A surface rich in carboxylates is awkward to bind: water already serves those groups well, so a binder must replace the interactions it displaces. This site on the molybdopterin synthase catalytic subunit from Fulvivirga combines an acidic helix with strands and a loop. Our binder is an antibody Fv, with VH and VL each numbered sequentially. All structures and binding effects here are computer predictions, not measurements.

Target sequence: MIKITELPLSPEDVMSTVYDNDAGAVNVYVGTAKVYNQDKKVVRLEYEVDIDQAIEVIEKIIEEMKDKWPVHHVTIHHRSGVLTLGEVEVVIAVSAIEAKESFAACEYAVEALRKADVIKKNEIYAEGEELHK

Starting design: VH: EVQLVESGPSLVKPSQTLSLTCSVTGDSITRGYWNWIRKFPGNKLEFMGYIRYSGRTYYKPSLKSRISITRDTSKNQYFLQLNSVTAEDTATYYCARTGAINGILSHAMDYWGQGTSVTVSS VL: DIQMTQTTSSLSASLGDGITISCRASQDFTKGFNWYQQKPDGTVKLLIYYDDLLASGVPSRFSGSGSGTDYSLTISNLEQEDIATYFCQQSFDLPYTFGGGTKLEIK

Here is the predicted structure of the unmutated complex.
């Protein structure tokens, strides 16, 4: 399942969507907004997204995961709009029969989502408005 | 608006192949999931399978030996082929789309065709 | 496969009433529960997806609720256009499965 939303994410809700009677392991990645980027204090994040395009790309990532590993369920929720520091940017949950597959697939999803760059992150700094691509 | 229209024969003889077409307007079949569902006499619905944006398919295991779902992206159409039909395949057949709804892809089927009635009889 | 059970096969109610249609899944899951309306002319429409979210253009007198294995569709202020058969469905695990349907009639 995929959700892109301007509302706060719930890691607990995401994790609940991947439970399966046959799964022996669940792995959850929670990405949060950083306080600093290099020497600059980040005060908020702004995400620019074409929701339909982003869902298509994330869906392809999930299909790649299911092709590479015998995972049961994959759910990815991503924030859009404006985040403040410490808020959850992304939650990825993976269920599988074995722990090793859940770890491997979850790591793949984190890296693939970062590389796809379909949800543009802009960091706003304390000393004035600065857009960081 | 997305519209799906099923077409094909209303009568098929036992042991023959049932072939149906879903014509899609208002969206591209190169995006999302494109499903086949049938409704038996007595109102039982059965999900049969889908073809997704990549051209890859899923088939319900009980049908896997007899079913084929294909597409023609140039005509924006996808097809059901069901081999070796019996009277038990008598049903109304629907095509339906799975797509994102308000930023959520949960695999609900948000647009359906009107259905086409198929009778398998001598 | 996940079995979906609607124990009530038909309901009769008056215009303006509220009704509740129940559905039970054979196992727990979250956010994969959907409701469909099939009108007498055969037209099928998604009403509720993601357990409790209204599909586009669906009146607010429709609502979905439930968790775990037990889910309900509630229709308030029944109108003539609500004469239909209502199906629950799970999209959590393949193959997707439907309930047996509940036919609503207006007295």
């Amino acid at each position: 399942m995929i959700k892109i939303t301007e509302l706060p994410l719930s890691p607990e809700d995401v994790m609940s969507t991947v439970y399966d009677n046959d799964a022996g392991a669940v792995n959850v990645y929670v990405g949060t907004a950083k306080v600093y980027n290099q020497d600059k204090k980040v005060v908020r994040l702004e995400y620019e997204v074409d929701i339909d395009q982003a869902i298509e790309v994330i869906e392809k990532i999930i299909e790649e995961m299911k092709d590479k590993w015998p995972v049961h369920h994959v759910t990815i929720h991503h924030r859009s709009g404006v985040l403040t520091l410490g808020e959850v940017e992304v939650v990825i949950a993976v269920s599988a029969i074995e722990a090793k597959e859940s770890f491997a697939a979850c790591e793949y999803a984190v890296e693939a989502l970062r590389k796809a760059d379909v949800i543009k992150k802009n960091e706003i700094y304390a000393e004035g408005e600065e857009l960081h691509k | 608006e997305v519209q799906l229209v099923e077409s094909g024969p209303s009568l098929v003889k036992p042991s023959q192949t049932l072939s149906l077409t879903c014509s899609v307007t208002g969206d591209s079949i190169t995006r999302g999931y494109w499903n086949w569902i049938r409704k038996f006499p007595g109102n039982k619905l059965e999900f049969m399978g889908y073809i997704r944006y990549s051209g890859r398919t899923y088939y319900k295991p009980s049908l896997k030996s007899r079913i084929s779902i294909t597409r023609d992206t140039s005509k924006n159409q996808y097809f059901l082929q069901l081999n070796s039909v019996t009277a038990e395949d008598t049903a109304t057949y629907y095509c339906a789309r799975t797509g994102a709804i308000n930023g959520i892809l949960s695999h609900a089927m948000d647009y359906w065709g009107q259905g086409t009635s198929v009778t398998v009889s001598s | 496969d996940i079995q979906m059970t609607q124990t009530t096969s038909s309901l009769s109610a008056s215009l303006g009433d509220g009704i509740t249609i129940s559905c039970r899944a054979s196992q727990d899951f979250t956010k994969g529960f959907n409701w469909y309306q099939q009108k007498p002319d055969g037209t099928v429409k998604l009403l509720i997806y993601y357990d409790d979210l209204l599909a586009s253009g669906v009146p607010s007198r429709f609502s979905g609720s439930g968790s775990g294995t037990d889910y309900s569709l509630t229709i308030s202020n029944l109108e003539q256009e609500d004469i239909a058969t209502y199906f629950c469905q799970q999209s959590f695990d393949l193959p997707y499965t439907f309930g047996g349907g509940t036919k609503l009639e207006i007295k």

At the outset, VH CDR-H1 and CDR-H2 face the target helix bearing Glu56, Glu59, Glu63 and Asp67. CDR-H3 runs along the target's N-terminal strand, while VL meets Met1, Thr17, His73 and His77. Each variant is compared with the working design, the best so far.

We begin in VH with tyrosine 33 to asparagine and glycine 103 to isoleucine. Tyr33 hydrogen-bonds to target Glu59 and Glu63; Gly103, in CDR-H3, makes a backbone hydrogen bond with target Ile4. The takeaway is that predicted binding deteriorates sharply. No reliable bound arrangement emerges, and this pair alone cannot tell us which replacement is responsible.

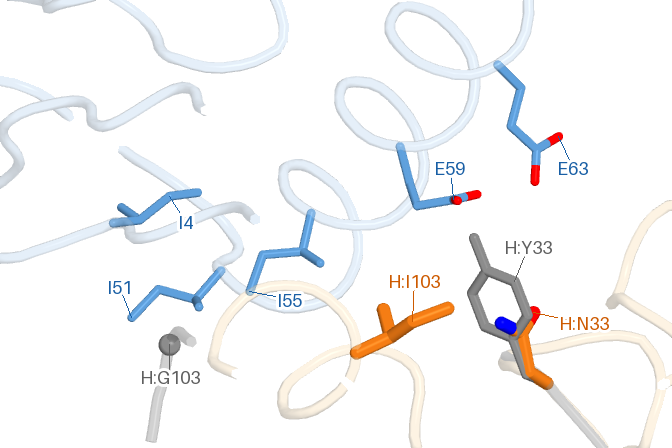
VH Tyr33 to Asn and Gly103 to Ile, overlaid on the working design's pose near target Ile4, Glu59 and Glu63, with old side chains gray, new ones orange and target residues blue. Each close-up shows one of several predicted models, with close polar atoms joined by dashes; the discussion ignores those that don't recur across predictions.

Next comes VL aspartate 93 to alanine, in CDR-L3. The aspartate rests against target His73, near the like charge of Asp20. The computed verdict is neutral, so aspartate stays. Alanine only grazes His73; relief from repulsion may offset the lost packing.

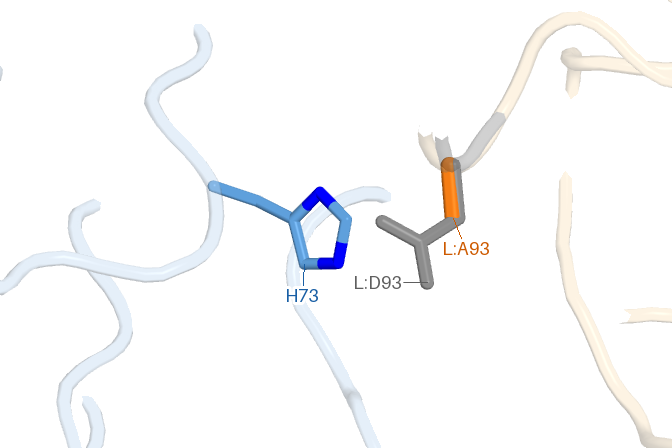
VL Asp93 to Ala beside target His73.

This variant pairs VH glycine 103 to tyrosine with VL glycine 32 to histidine. The former glycine bonds to target Ile4's backbone, and the latter brushes Met1. The predicted effect is strongly unfavorable, and the model cannot place the antibody with confidence. Either new ring could crowd the target strand.

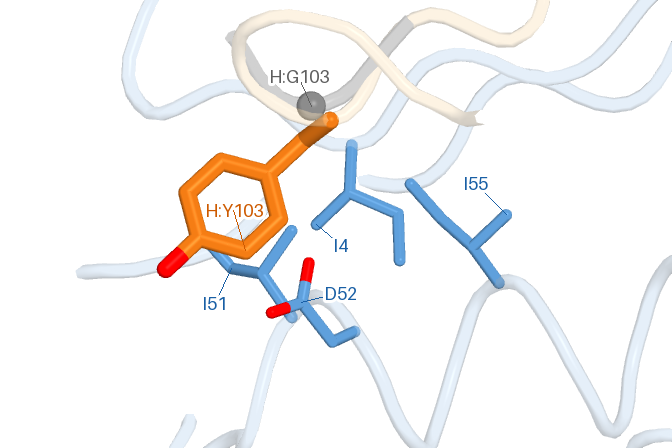
VH Gly103 to Tyr, overlaid on the working design's pose near target Ile4, Ile51, Asp52 and Ile55.

Now consider VL phenylalanine 92 to arginine, where the CDR-L3 ring lies against target His73. Against the working design, predicted binding is about a tie, and phenylalanine remains. Arginine contacts His73 and Met1 and hydrogen-bonds to the backbone of Thr17 and Tyr19. VL Lys31 and Asp93 lose packing, however, which may cancel the benefit.

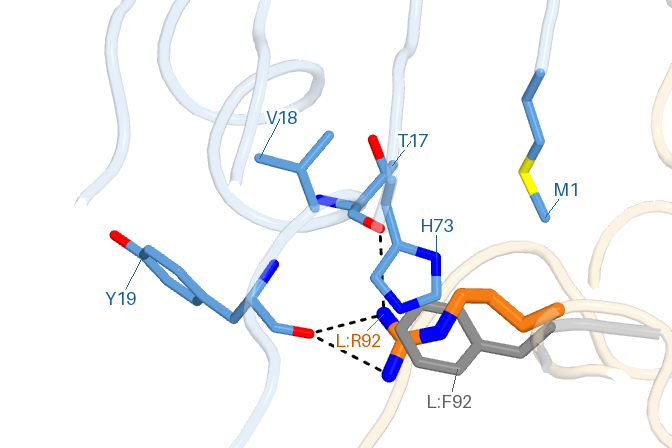
VL Phe92 to Arg among target Met1, Thr17, Tyr19 and His73.

In VL, threonine 30 to asparagine accompanies phenylalanine 92 to serine. The old residues sit against target Thr17 and His73, respectively. Introduced together, the replacements impair predicted binding. Asn30 hydrogen-bonds to target Ser16, but Ser92 hardly reaches His73. Lost ring packing is a plausible cause, though it is not isolated.

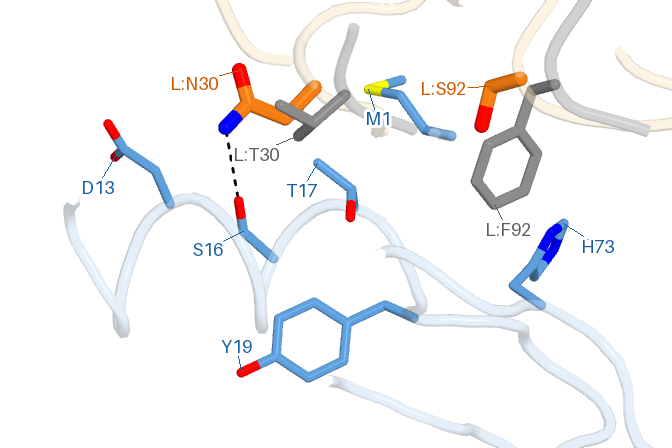
VL Thr30 to Asn and Phe92 to Ser near target Ser16, Thr17 and His73.

Another pairing is VH arginine 56 to lysine with VL threonine 30 to serine. Arg56, in CDR-H2, forms a salt bridge with target Asp67, while Thr30, in CDR-L1, touches Thr17. I read the prediction as a gain, and both enter the working design. Lysine preserves the bridge, and serine shifts onto target Ser16. These modest contact changes do not reveal which replacement helps.

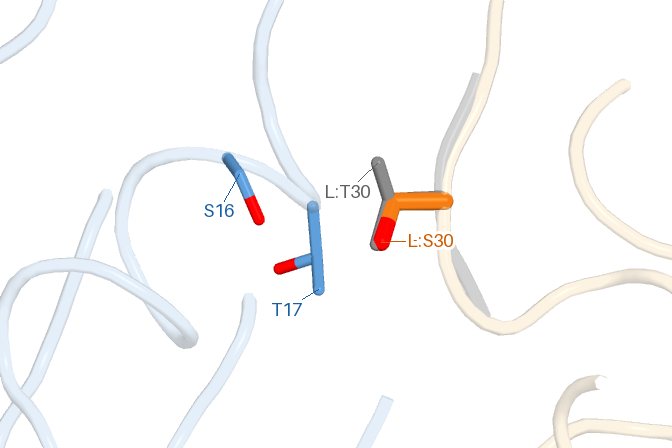
VL Thr30 to Ser beside target Ser16 and Thr17.

We return to the ring against target His73 with VL phenylalanine 92 to isoleucine. The upshot is weaker predicted binding. Isoleucine makes only glancing contact with Met1, Thr17 and His73. Hydrophobicity alone seems insufficient: a short, branched side chain probably lacks the reach of phenylalanine or arginine.

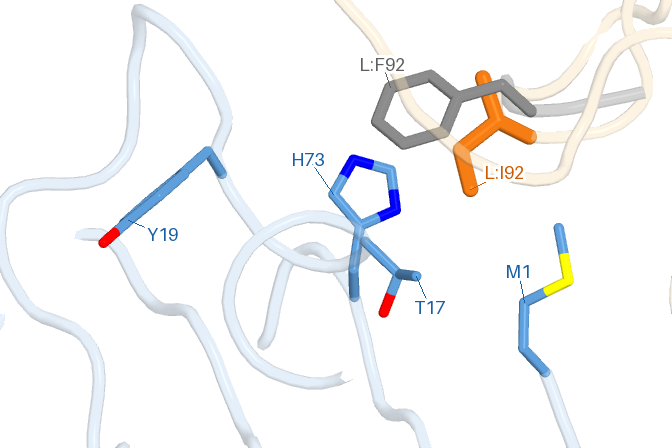
VL Phe92 to Ile among target Met1, Thr17, Tyr19 and His73.

VH glycine 103 to isoleucine now appears alone, at the backbone pairing with target Ile4. The computed verdict is a large loss, with no trustworthy complex. This replacement could therefore account for its earlier paired result. Glycine probably permits a close approach, or a backbone conformation, that isoleucine and tyrosine cannot accommodate.

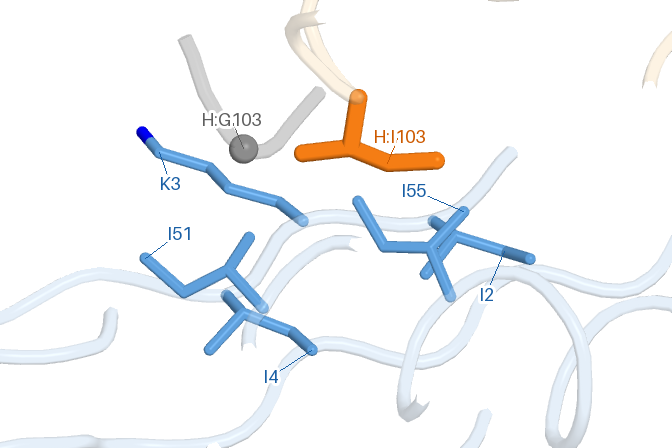
VH Gly103 to Ile, overlaid on the working design's pose near target Ile2, Lys3, Ile4 and Ile55.

VH leucine 105 to methionine is combined with VL phenylalanine 92 to leucine. Leu105, in CDR-H3, bonds to target Ile2's backbone and nestles against Ile2, Ile55 and Glu59; Phe92 covers His73. The modelled effect is unfavorable. Methionine keeps the backbone bond but packs only against Ile55, while Leu92 meets Met1 and His73. Looser CDR-H3 packing may contribute, but either replacement could be responsible.

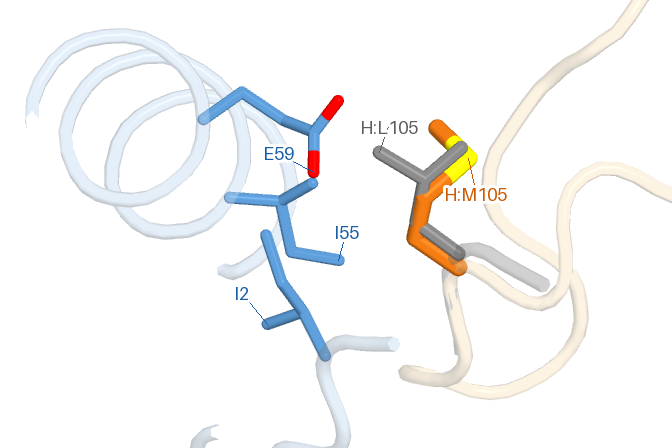
VH Leu105 to Met beside target Ile2, Ile55 and Glu59.

VH arginine 52 to tyrosine alters a CDR-H2 salt bridge to target Glu63. Variant and working design come out roughly level in predicted binding, so arginine is retained. Tyrosine hydrogen-bonds to Glu63, as does VH Ser54, and VH Lys56 adds a salt bridge to it. The neighbors apparently compensate for the missing charge.

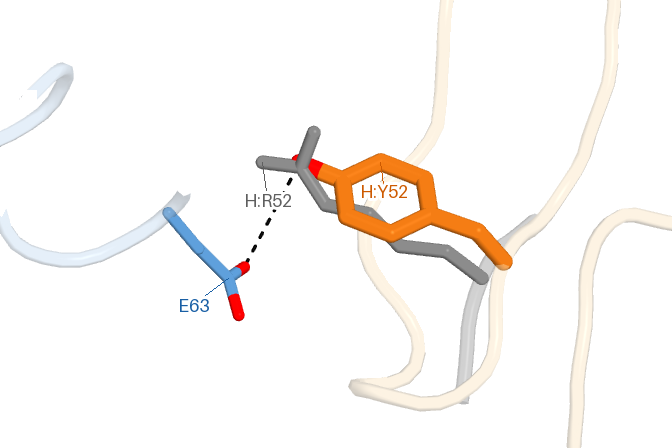
VH Arg52 to Tyr beside target Glu63.

Take VH tyrosine 33 to glutamate, at the CDR-H1 residue that hydrogen-bonds to target Glu59 and Glu63. In this binder, the replacement improves predicted binding and is carried forward. Glu33 has no persistent target contact, but VH Arg52 gains a salt bridge to Glu59, and VH Ser54 hydrogen-bonds to Glu63. The benefit is probably indirect: removing the ring, or adding a carboxylate nearby, may reposition Arg52.

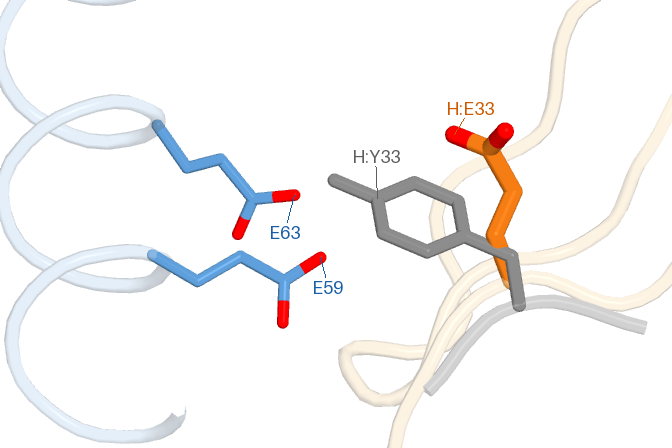
VH Tyr33 to Glu near target Glu59 and Glu63.

VH tyrosine 53 to alanine removes a CDR-H2 ring that lies against target Glu59 and Lys60 and hydrogen-bonds to Glu63 and the Lys60 backbone. As I see it, this is a non-event for predicted binding, and tyrosine stays. Alanine just skims Glu56; VH Gly32 gains a backbone hydrogen bond to that glutamate, while VH Arg31 loses its bridge to it. The contacts do not explain why the ring is so dispensable.

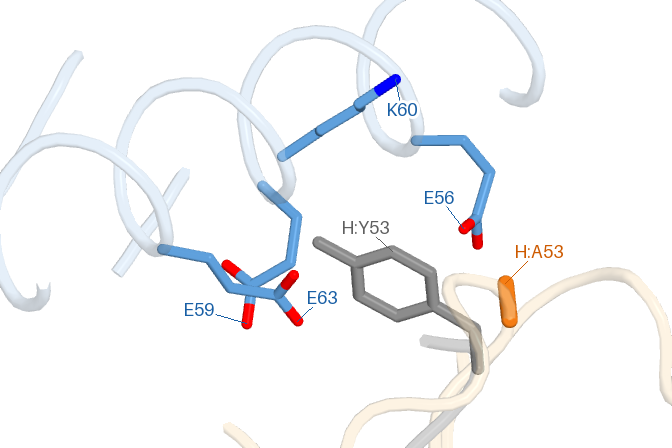
VH Tyr53 to Ala near target Glu56, Glu59, Lys60 and Glu63.

Here VH glycine 32 to tyrosine joins VL aspartate 93 to asparagine. Gly32, in CDR-H1, has no lasting target contact; Asp93 touches His73 near Asp20. The takeaway is improved predicted binding, and the working design adopts both. Tyr32 lightly contacts target Asp52, Ile55 and Glu59, while Asn93 hydrogen-bonds to His73. Since alanine at VL 93 is neutral, charge removal alone seems insufficient. The new bond, the ring or both may matter.

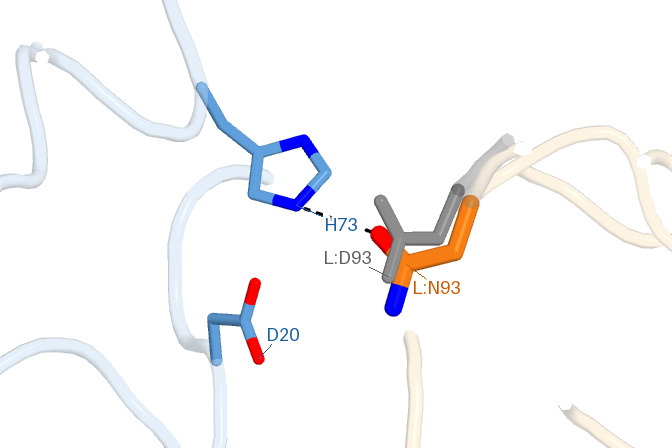
VL Asp93 to Asn near target Asp20 and His73.

Next are VH tyrosine 32 to glycine and VL asparagine 93 to proline, at the light helix contact and the hydrogen bond to target His73, respectively. The computed verdict is a heavy loss, with no dependable docking arrangement. Earlier designs tolerate VH Gly32, so suspicion falls on proline, which restricts the backbone and cannot donate a hydrogen bond. It is not tested alone, however.

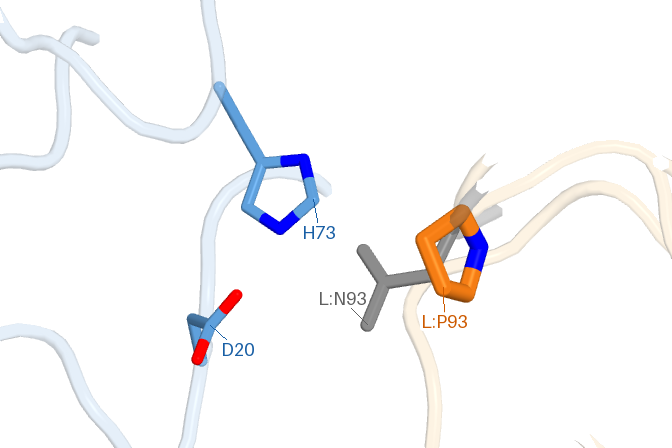
VL Asn93 to Pro near target Asp20 and His73.

VH serine 54 to isoleucine comes with VL phenylalanine 92 to tyrosine. Ser54 hydrogen-bonds to target Glu63, and Phe92 leans on His73. The predicted effect is markedly unfavorable. Tyr92 keeps His73 and adds hydrogen bonds to the backbone of Thr17 and Tyr19, but Ile54 makes no sustained contact. VH Tyr53 also loses its bond to Glu63, and VH Arg31 its bridge to Glu56. Disruption along the helix may dominate, though the replacements cannot be separated.

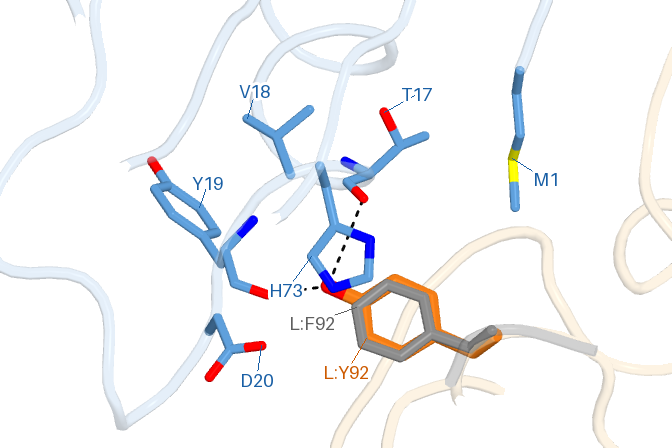
VL Phe92 to Tyr near target Thr17, Tyr19 and His73.

VH arginine 31 to tyrosine changes a CDR-H1 residue that both packs against and forms a salt bridge with target Glu56. In predicted binding, the advantage goes to the working design. Tyrosine keeps the packing but cannot form the bridge, suggesting that positive charge is useful beside this acidic patch.

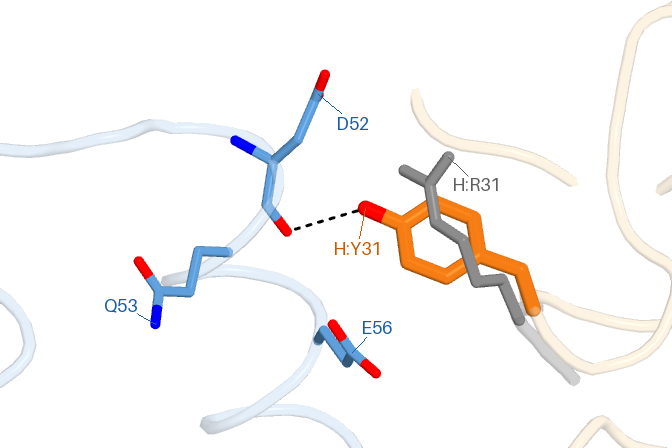
VH Arg31 to Tyr near target Asp52, Gln53 and Glu56.

VH leucine 105 to phenylalanine is paired with VL tyrosine 50 to valine. Leu105 contacts target Ile2, Ile55 and Glu59; Tyr50, in CDR-L2, hydrogen-bonds to His77. Together they leave predicted binding essentially unchanged, and neither is kept. Phe105 retains the backbone bond to Ile2 and packing against Ile55 and Glu59, while Val50 trades His77 for Met1. New interactions of VH Arg31 and Tyr32 with target Asp52 may offset the losses.

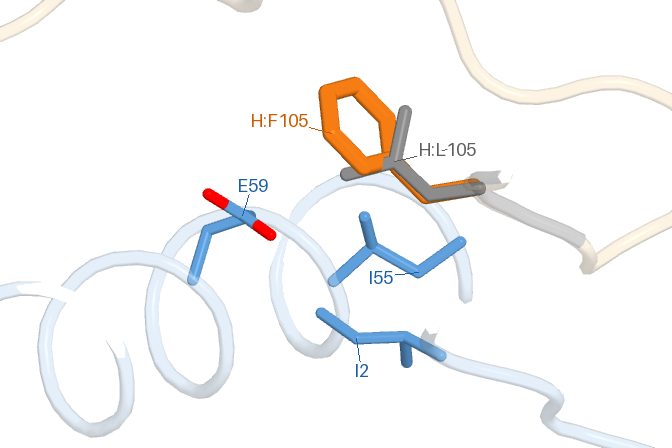
VH Leu105 to Phe beside target Ile2, Ile55 and Glu59.

The best design overall thus carries VH Tyr32, Glu33 and Lys56 with VL Ser30 and Asn93. It is predicted to bind far better than the start, with a confidently modelled interface.

Final design: VH: EVQLVESGPSLVKPSQTLSLTCSVTGDSITRYEWNWIRKFPGNKLEFMGYIRYSGKTYYKPSLKSRISITRDTSKNQYFLQLNSVTAEDTATYYCARTGAINGILSHAMDYWGQGTSVTVSS VL: DIQMTQTTSSLSASLGDGITISCRASQDFSKGFNWYQQKPDGTVKLLIYYDDLLASGVPSRFSGSGSGTDYSLTISNLEQEDIATYFCQQSFNLPYTFGGGTKLEIK

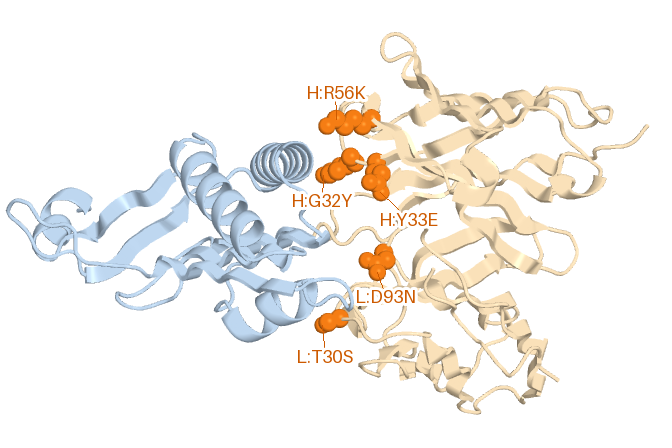
The final complex, with the target pale blue, the binder pale orange and side chains that differ from the start as orange spheres.

For this target, the predictions favor a CDR-H3 backbone paired with Ile2 and Ile4, with glycine at VH 103 and a hydrophobic residue such as leucine at VH 105 against Ile55. Along the acidic helix, they favor cations and hydrogen-bond donors: VH Arg31 for Glu56, Arg52 for Glu59 and Glu63, Ser54 for Glu63 and Lys56 for Asp67. Glutamate outperforms tyrosine at VH 33, apparently through its neighbors, while the ring at VH 53 is optional.

In VL, the predictions favor phenylalanine or arginine at 92, long enough to lie against target His73. Asn93 bonding to His73 and Ser30 bonding to Ser16 belong to favorable pairs, as do VH Tyr32 and Lys56, so their individual worth is uncertain. The models argue against bulk at VH 103, tyrosine at VH 31 and isoleucine at VL 92. On paired evidence only, they also discourage proline at VL 93 and isoleucine at VH 54.